Biochemist: Methionine recurs all over the binding site of this target, a DUF3617 domain-containing protein from unclassified Acidocella.

The target reads: MHGCYFGHRGSRLALGLLILGLSSGAAGASTLPDRRAGFWQTTMTPTMHMTVNGQVMDRTGQTMVTALCTDPATEALERKKLMSGGCMQSDFVADGNAYDIHGSCPGPHGAAMVSQGKITVDSDTQTEVDFTMTGSGMTIHMVGQSKWLGACPAGVAPGDMGMMQNGTFVKTGNVQNGASKP

The starting minibinder reads: MTKREILERLMDILEKYLELIWANGPEGLELFYELIEAFGEVFEHNSDPDDPDSSTLRIRTDDDEVVEFDFDEDPDALDKIEEAFLRRLRRRR

This is the structural model for those sequences.
């Protein structure tokens, strides 16, 4: 097993899916703009591509809908968790309202597991994500967007994260306490 | 079961847990890298040009041992593989 590995390897890229818009104070080369505090819903559609022994398997997965109740403290904590990993070397390189993301970590037998993506900030209430992770004969491409839906619903506290099922938020964890186990 | 069918069922497992992985912020990304790495080990250990019809898959455990699953001899092999993935997810706290 290569090692998984949180203590030795773990840098993270899907973080952008839940914490888009971490900061607006930096020049466009280093941080994402602040996003509005409140309830953010992210809709993502994965495409999975795998090749083994010349067999190609492609699959478009089900669209996923996740949500986060965020505020400045939650944004800061998620940024800290992202930066405390050892694996990812993200650049937020700005080009207008688009921000490039790159990551890499050691994979099996020395092959890098790489990720790259773009976050486009349409406004303080909407962002778009186009993100690819590649490693070990598999590529997963995620395309989606995040939208601000207003104040967090009653009973949903800052830091709460989870999934949307039939319009209902199902909490899976809190940023301060980590994710629920599957 | 053909190797293609086995691999399609493994992709079903990945898709099943992908939503939960993405919903979990920084820990979700680490779990995703773990799954991609585990899938890579399955593909790497099972790319045998001399036996392309093999019904076995090999998975590296948490203890760096390679465990072999034979889908013709073990009708529960897919369930055991899914549980191994779930154990990886649970061990990372």
């Amino acid at each position: 097993m290569h090692g998984c590995y949180f203590g030795h390897r773990g840098s993270r890229l899907a973080l952008g899916l839940l914490i888009l818009g971490l900061s607006s104070g930096a020049a466009g080369a280093s941080t994402l703009p602040d996003r509005r505090a409140g309830f953010w819903q992210t809709t993502m559609t994965p495409t999975m591509h795998m090749t083994v022994n010349g067999q190609v398997m492609d699959r478009t997965g089900q669209t996923m809908v996740t949500a986060l109740c965020t505020d400045p403290a939650t944004e800061a904590l998620e940024r800290k968790k992202l930066m405390s990993g050892g694996c990812m070397q993200s650049d937020f390189v700005a080009d207008g309202n688009a921000y490039d993301i790159h990551g890499s970590c050691p994979g099996p037998h020395g092959a890098a597991m790489v990720s790259q993506g773009k976050i486009t900030v349409d406004s303080d209430t909407q962002t778009e994500v186009d993100f690819t992770m590649t490693g070990s004969g598999m590529t997963i491409h995620m395309v989606g967007q995040s939208k601000w839906l207003g104040a967090c619903p009653a009973g949903v506290a800052p830091g709460d994260m989870g999934m949307m099922q039939n319009g209902t938020f199902v909490k899976t964890g809190n940023v301060q306490n980590g994710a629920s186990k599957p | 079961m053909t190797k293609r069918e086995i691999l399609e069922r493994l992709m079903d497992i990945l898709e099943k847990y992908l939503e939960l992985i993405w919903a979990n912020g920084p820990e979700g990304l680490e779990l995703f890298y773990e799954l991609i790495e585990a899938f890579g080990e399955v593909f790497e250990h099972n790319s045998d040009p001399d036996d392309p019809d093999s019904s076995t898959l090999r998975i590296r455990t948490d203890d760096d041992e390679v465990v072999e699953f034979d889908f013709d001899e073990d009708p529960d092999a897919l369930d055991k593989i899914e549980e191994a993935f779930l154990r990886r997810l649970r061990r990372r706290r």

Structural biologist: All the structures and binding effects we discuss are computed, not measured. Each variant edits the baseline, the best binder so far.

Biochemist: Take glutamate 15 to glutamine with threonine 61 to tryptophan. Glu15 forms a salt bridge with the target's Arg59; Thr61 has no steady contact. Is predicted binding impaired?

Structural biologist: No, it's preserved, and the baseline stays. Gln15 loses the salt bridge but keeps a hydrogen bond to the target's Gln62 backbone, and Trp61 finds no partner. The bridge seems dispensable here.

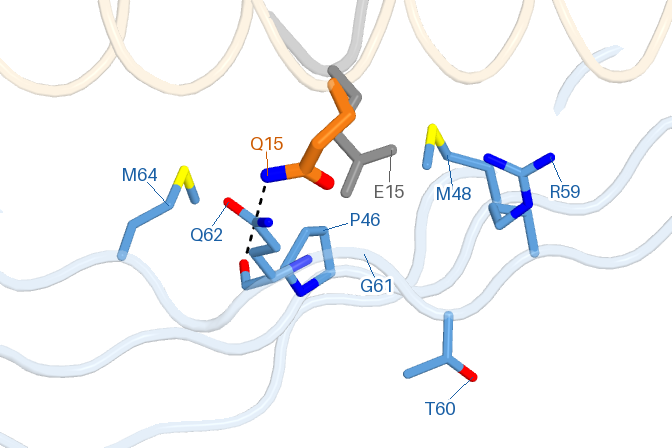
Glutamate 15 to glutamine near the target's Arg59 and Gln62, with the old side chain gray, the new orange and target residues blue. These views use one predicted model apiece and draw its polar contacts as dashes; the description keeps to bonds found in a majority of the models.

Biochemist: Glu8 and Leu20 rest against the target's Met57 and Met163, respectively. Does glutamate 8 to leucine with leucine 20 to tryptophan make the modelled association less stable?

Structural biologist: No, stability is about the same, so neither is kept. Leu8 still meets Met57, while Trp20 moves to the target's tail, Ala179 through Pro182, perhaps merely trading one contact surface for another.

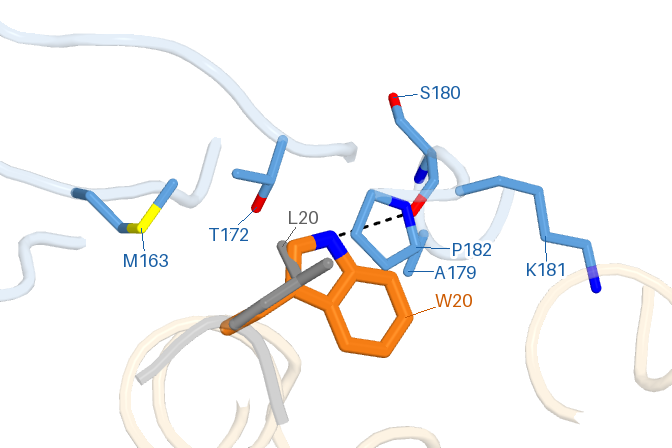
Leucine 20 to tryptophan, with the target's Met163 and Ala179 through Pro182.

Biochemist: Neither Arg60 nor Arg92 touches the target steadily. Does arginine 60 to phenylalanine with arginine 92 to phenylalanine tighten or loosen the modelled complex?

Structural biologist: Neither; it's essentially unchanged, and the baseline stands. Phe60 stays off the target and Phe92 only grazes its Lys181, so the rings apparently bury little.

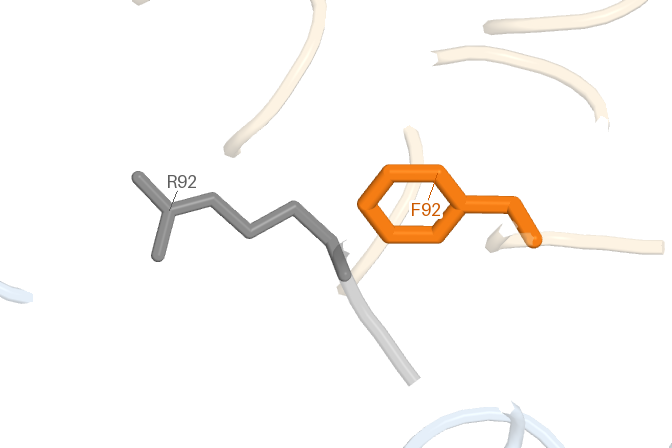
Arginine 92 to phenylalanine, old binder overlaid on the new pose, with no target residue close enough to draw.

Biochemist: Now arginine 92 to leucine with arginine 93 to asparagine. Arg92 has no steady partner, and Arg93 lies near the target's Lys181. Is this variant predicted to bind worse?

Structural biologist: No, better, and it becomes the baseline. The pose shifts, with both new residues brushing the target's Thr172. Relief of repulsion from Lys181 is plausible, though the edits aren't separated.

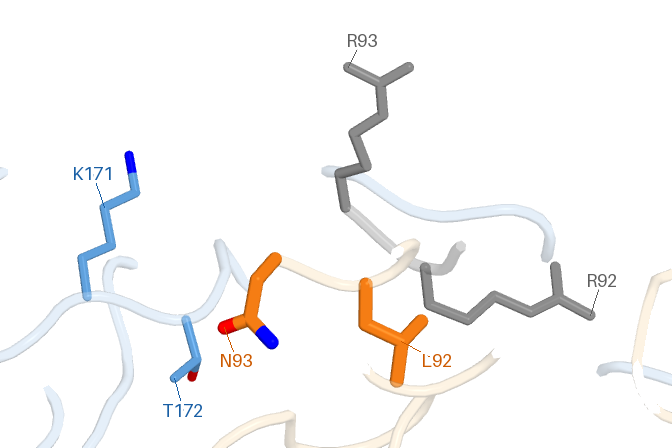
Arginine 92 to leucine and arginine 93 to asparagine, old binder overlaid on the new pose, with the target's Lys171 and Thr172.

Biochemist: Tyr33 sits against the target's Pro108 and Met113. Predict the consequence of tyrosine 33 to phenylalanine for engagement.

Structural biologist: Probably no change, so tyrosine stays. In a shifted pose, Phe33 meets the target's Leu13 and Met113, suggesting that the hydroxyl contributes little.

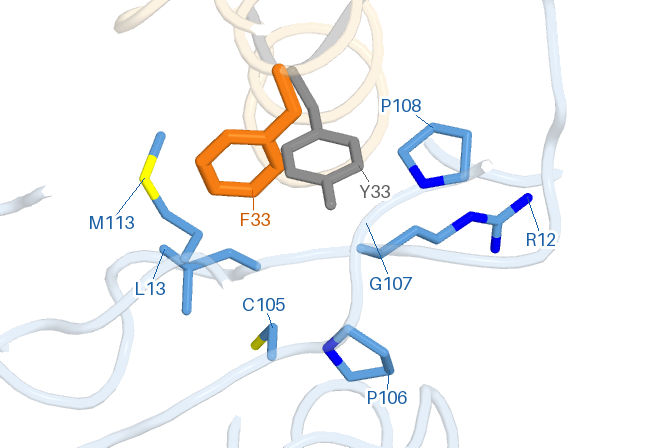
Tyrosine 33 to phenylalanine, with the target's Leu13, Pro108 and Met113.

Biochemist: Asn24 makes only glancing contact with the target's Met161 and Thr172. Is predicted binding impaired by asparagine 24 to lysine?

Structural biologist: Not at all; it's enhanced, giving a new baseline. Lys24 lies against Thr172 and hydrogen-bonds to its backbone. Lysine's reach likely allows this, apparently outweighing some packing lost elsewhere.

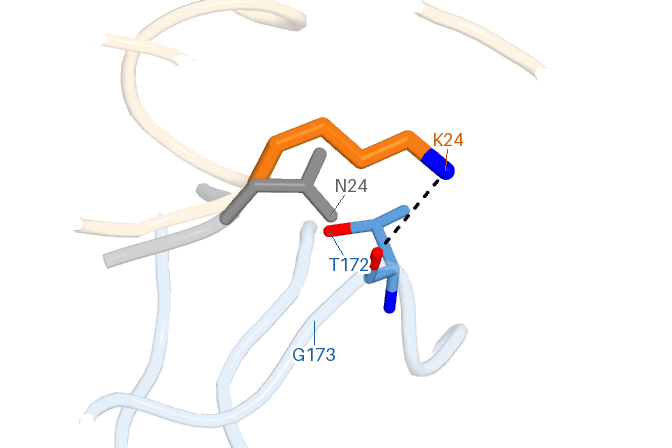
Asparagine 24 to lysine, with the target's Thr172 and Gly173.

Biochemist: Glu19 touches the target's Met64 and Met163 and hydrogen-bonds to its Val65 backbone, while Lys24 holds its Thr172. Does glutamate 19 to leucine with lysine 24 to glutamate make the modelled association less stable?

Structural biologist: Yes, far less stable, and both are dropped. The pose shifts, Leu19 retains only Met64, and Glu24 just skims the target's Ser180. Both backbone hydrogen bonds vanish, and either loss could be responsible.

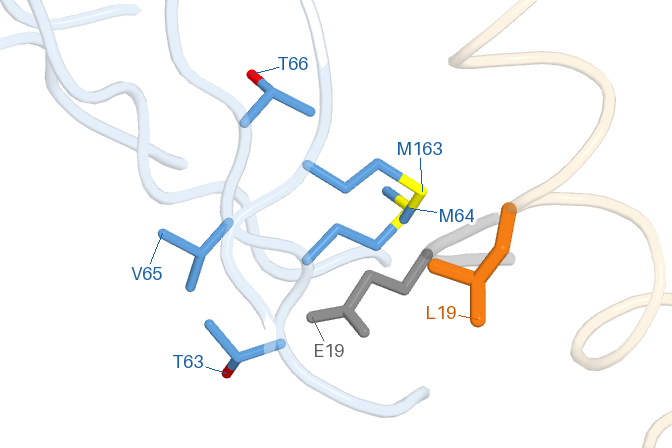
Glutamate 19 to leucine, with the target's Met64, Val65 and Met163.

Biochemist: Ile36 leans on the target's Met138. In the model, does isoleucine 36 to phenylalanine tighten or loosen the complex?

Structural biologist: It loosens it, so isoleucine stays. Phe36 also reaches the target's Met113 and Ile140, but the binder's Met11 loses Met138 and its Lys24 loses the backbone bond. The larger ring may disturb the fit elsewhere.

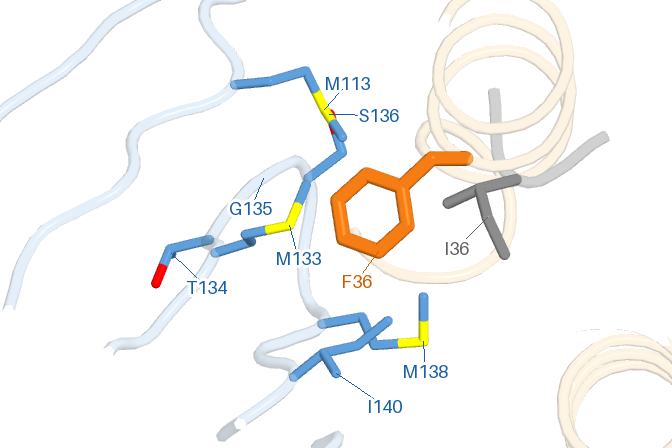
Isoleucine 36 to phenylalanine, with the target's Met113, Met138 and Ile140.

Biochemist: Consider glutamate 19 to serine with valine 42 to isoleucine. Glu19 has the contacts just described; Val42 has no steady ones. Is predicted binding worse than the baseline's?

Structural biologist: Yes, far worse, and the pair is discarded. The pose moves, Ile42 stays off the target, and Ser19 loses the target's Met163 and Val65. Leucine cannot hydrogen-bond through its side chain and serine is short, so glutamate's length and polarity may both matter, though neither replacement comes alone.

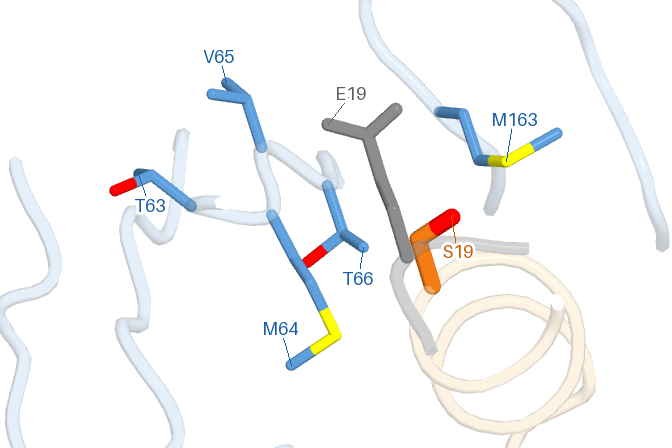
Glutamate 19 to serine, with the target's Met64, Val65 and Met163.

Biochemist: Tyr33 now contacts the target's Met113 and Met133. What does tyrosine 33 to phenylalanine do to engagement on this baseline?

Structural biologist: Probably nothing, and it isn't adopted. Phe33 keeps both methionines and adds the target's Ala14; either ring seems to suit this nonpolar patch.

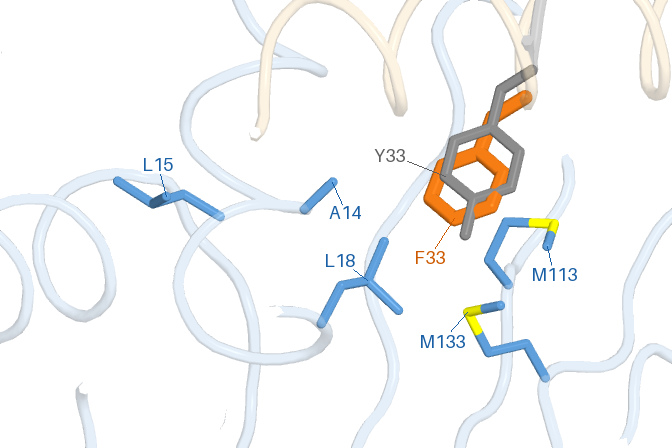
Tyrosine 33 to phenylalanine, with the target's Ala14, Met113 and Met133.

Biochemist: Glu8 touches the target's Met57, and its backbone bonds to the target's Arg59; Ser47 has no steady partner. Is predicted binding impaired by glutamate 8 to tyrosine with serine 47 to asparagine?

Structural biologist: Yes, impaired, so the baseline holds. Tyr8 keeps those contacts and Asn47 bonds to the target's Asn53 backbone. However, the binder's Leu7, Met11 and Trp22 lose some packing, which may be the cost; neither edit can be singled out.

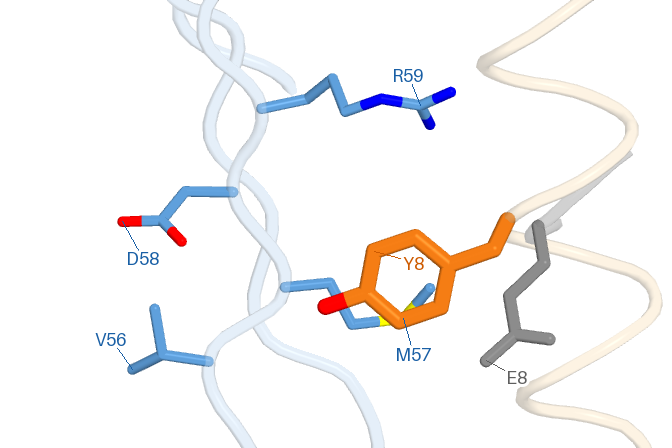
Glutamate 8 to tyrosine, with the target's Met57 and Arg59.

Biochemist: Glu30 forms a salt bridge with the target's Arg12. Does glutamate 30 to valine make the modelled association less stable?

Structural biologist: Yes, less stable, so glutamate stays. Val30 touches the target's Ser11 instead, and the binder's Glu37 loses its bond to the target's His109 backbone. Losing the charge pair is a likely cause.

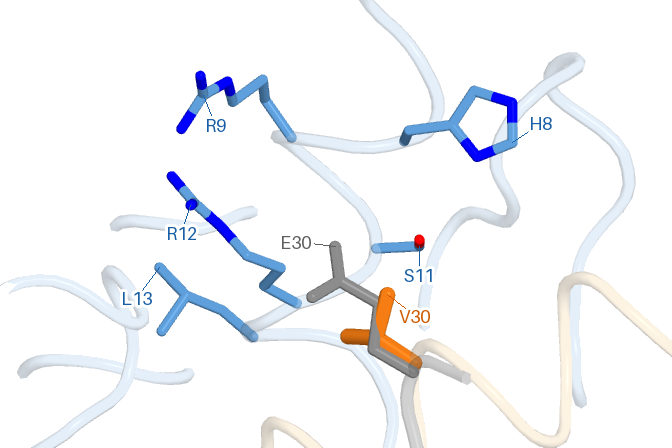
Glutamate 30 to valine, with the target's Ser11 and Arg12.

Biochemist: Glu27 rests on the target's Gly178, and Glu44 grazes its Ser136 and Gly137. Does glutamate 27 to lysine with glutamate 44 to aspartate tighten or loosen the modelled complex?

Structural biologist: It tightens it, and this becomes the baseline. Lys27 has no steady contact, Asp44 just brushes the target's Val52, and the binder's Met11 gains the target's Asp58. These contacts don't really explain the improvement.

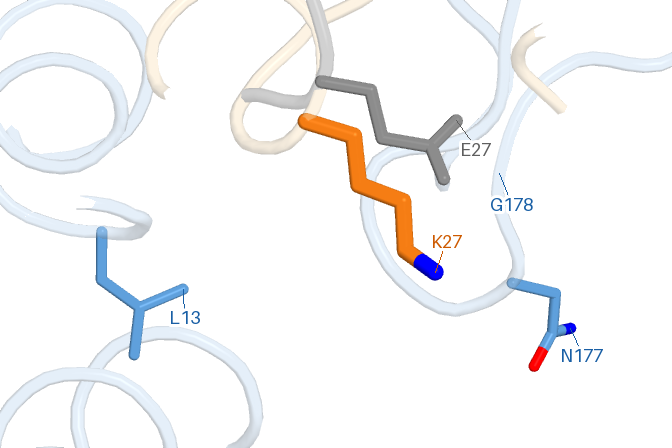
Glutamate 27 to lysine, with the target's Asn177 and Gly178.

Biochemist: Leu29, in the binder's second helix, lightly touches the target's Leu15. Is the leucine 29 to proline variant predicted to bind worse?

Structural biologist: Yes, far worse, and it's set aside. The model cannot place the binder with confidence. Proline lacks the backbone hydrogen used in helical bonding, so it may distort the helix.

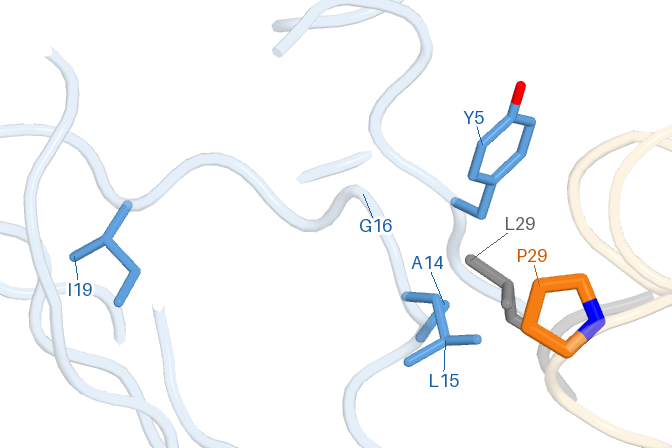
Leucine 29 to proline, with the target's Ala14 and Leu15.

Biochemist: Tyr33 lies on the target's Met113, and Gly40 skims its Ser136. Predict the consequence of tyrosine 33 to phenylalanine with glycine 40 to lysine.

Structural biologist: Probably weaker engagement, so neither carries forward. Phe33 adds the target's Met133 and Gly135, and Lys40 bonds to its Ser136 backbone, but the binder's Glu37 loses its bond to the target's His109. Since Phe33 alone is neutral on earlier baselines, I suspect crowding by lysine.

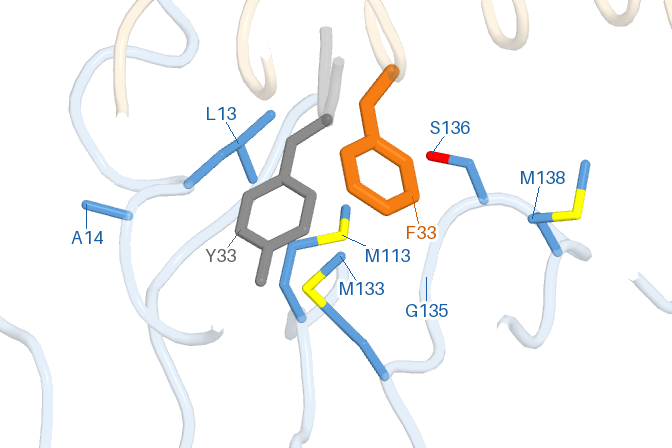
Tyrosine 33 to phenylalanine, with the target's Met113, Met133 and Gly135.

Biochemist: Ile36 contacts the target's Met113 and Met138, and Phe43 its Met50, Ser136 and Gly137. Is predicted binding impaired by isoleucine 36 to phenylalanine with phenylalanine 43 to tyrosine?

Structural biologist: Yes, impaired, and the baseline remains. Phe36 spreads onto the target's Gly135 and Ser136, and Tyr43 bonds to its Thr51 backbone. The binder's Lys24 again loses its hydrogen bond, as with Phe36 alone, which points tentatively to that ring.

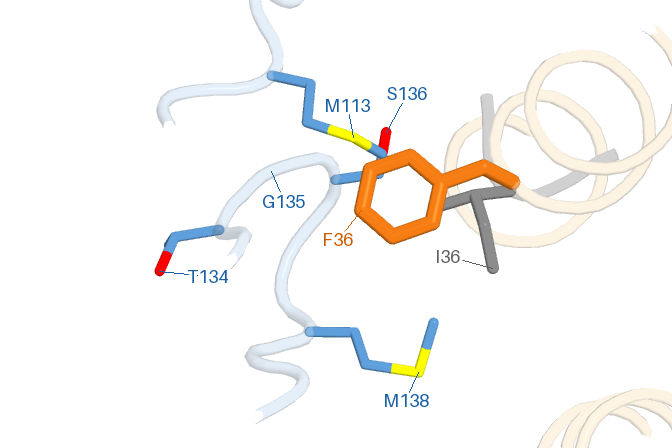
Isoleucine 36 to phenylalanine, with the target's Met113, Ser136 and Met138.

Biochemist: Which design is best overall?

Structural biologist: The one carrying Lys24, Lys27, Asp44, Leu92 and Asn93. It is predicted to bind far better than the start, with a confidently modelled interface.

Its sequence is: MTKREILERLMDILEKYLELIWAKGPKGLELFYELIEAFGEVFDHNSDPDDPDSSTLRIRTDDDEVVEFDFDEDPDALDKIEEAFLRRLRRLN

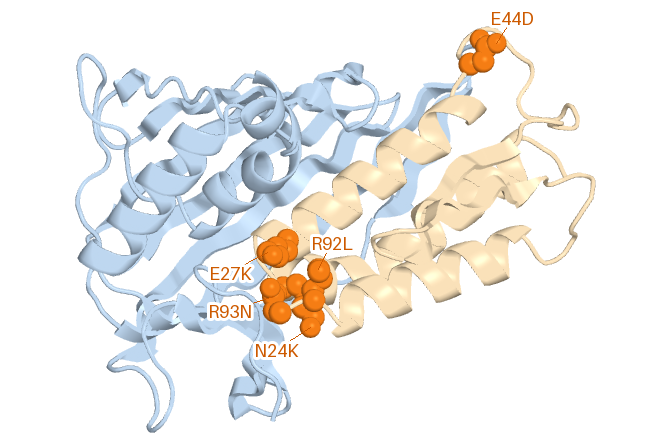
The final complex, with the target pale blue, the binder pale orange and side chains differing from the start as orange spheres.

Biochemist: So what does this target want from a binder?

Structural biologist: The predictions favor nonpolar side chains over its methionines. The binder's Leu7, Met11 and Leu14 cover the target's Met48, Met50 and Met57 between them, and Trp22 sits among its Met44, Met64, Phe131, Met133 and Met142, though none of these binder positions is varied. Either tyrosine or phenylalanine suits position 33, while isoleucine is preferred at 36.

Around that core, they favor long polar side chains that reach the target's backbone: Glu19 to Val65, Lys24 to Thr172, and Glu37 to the His109 region. They also favor keeping Glu30, although its salt bridge is absent from the final model, and an uncharged pair at 92 and 93. They disfavor proline at 29, phenylalanine at 36 and probably lysine at 40, where added local contacts come with losses elsewhere.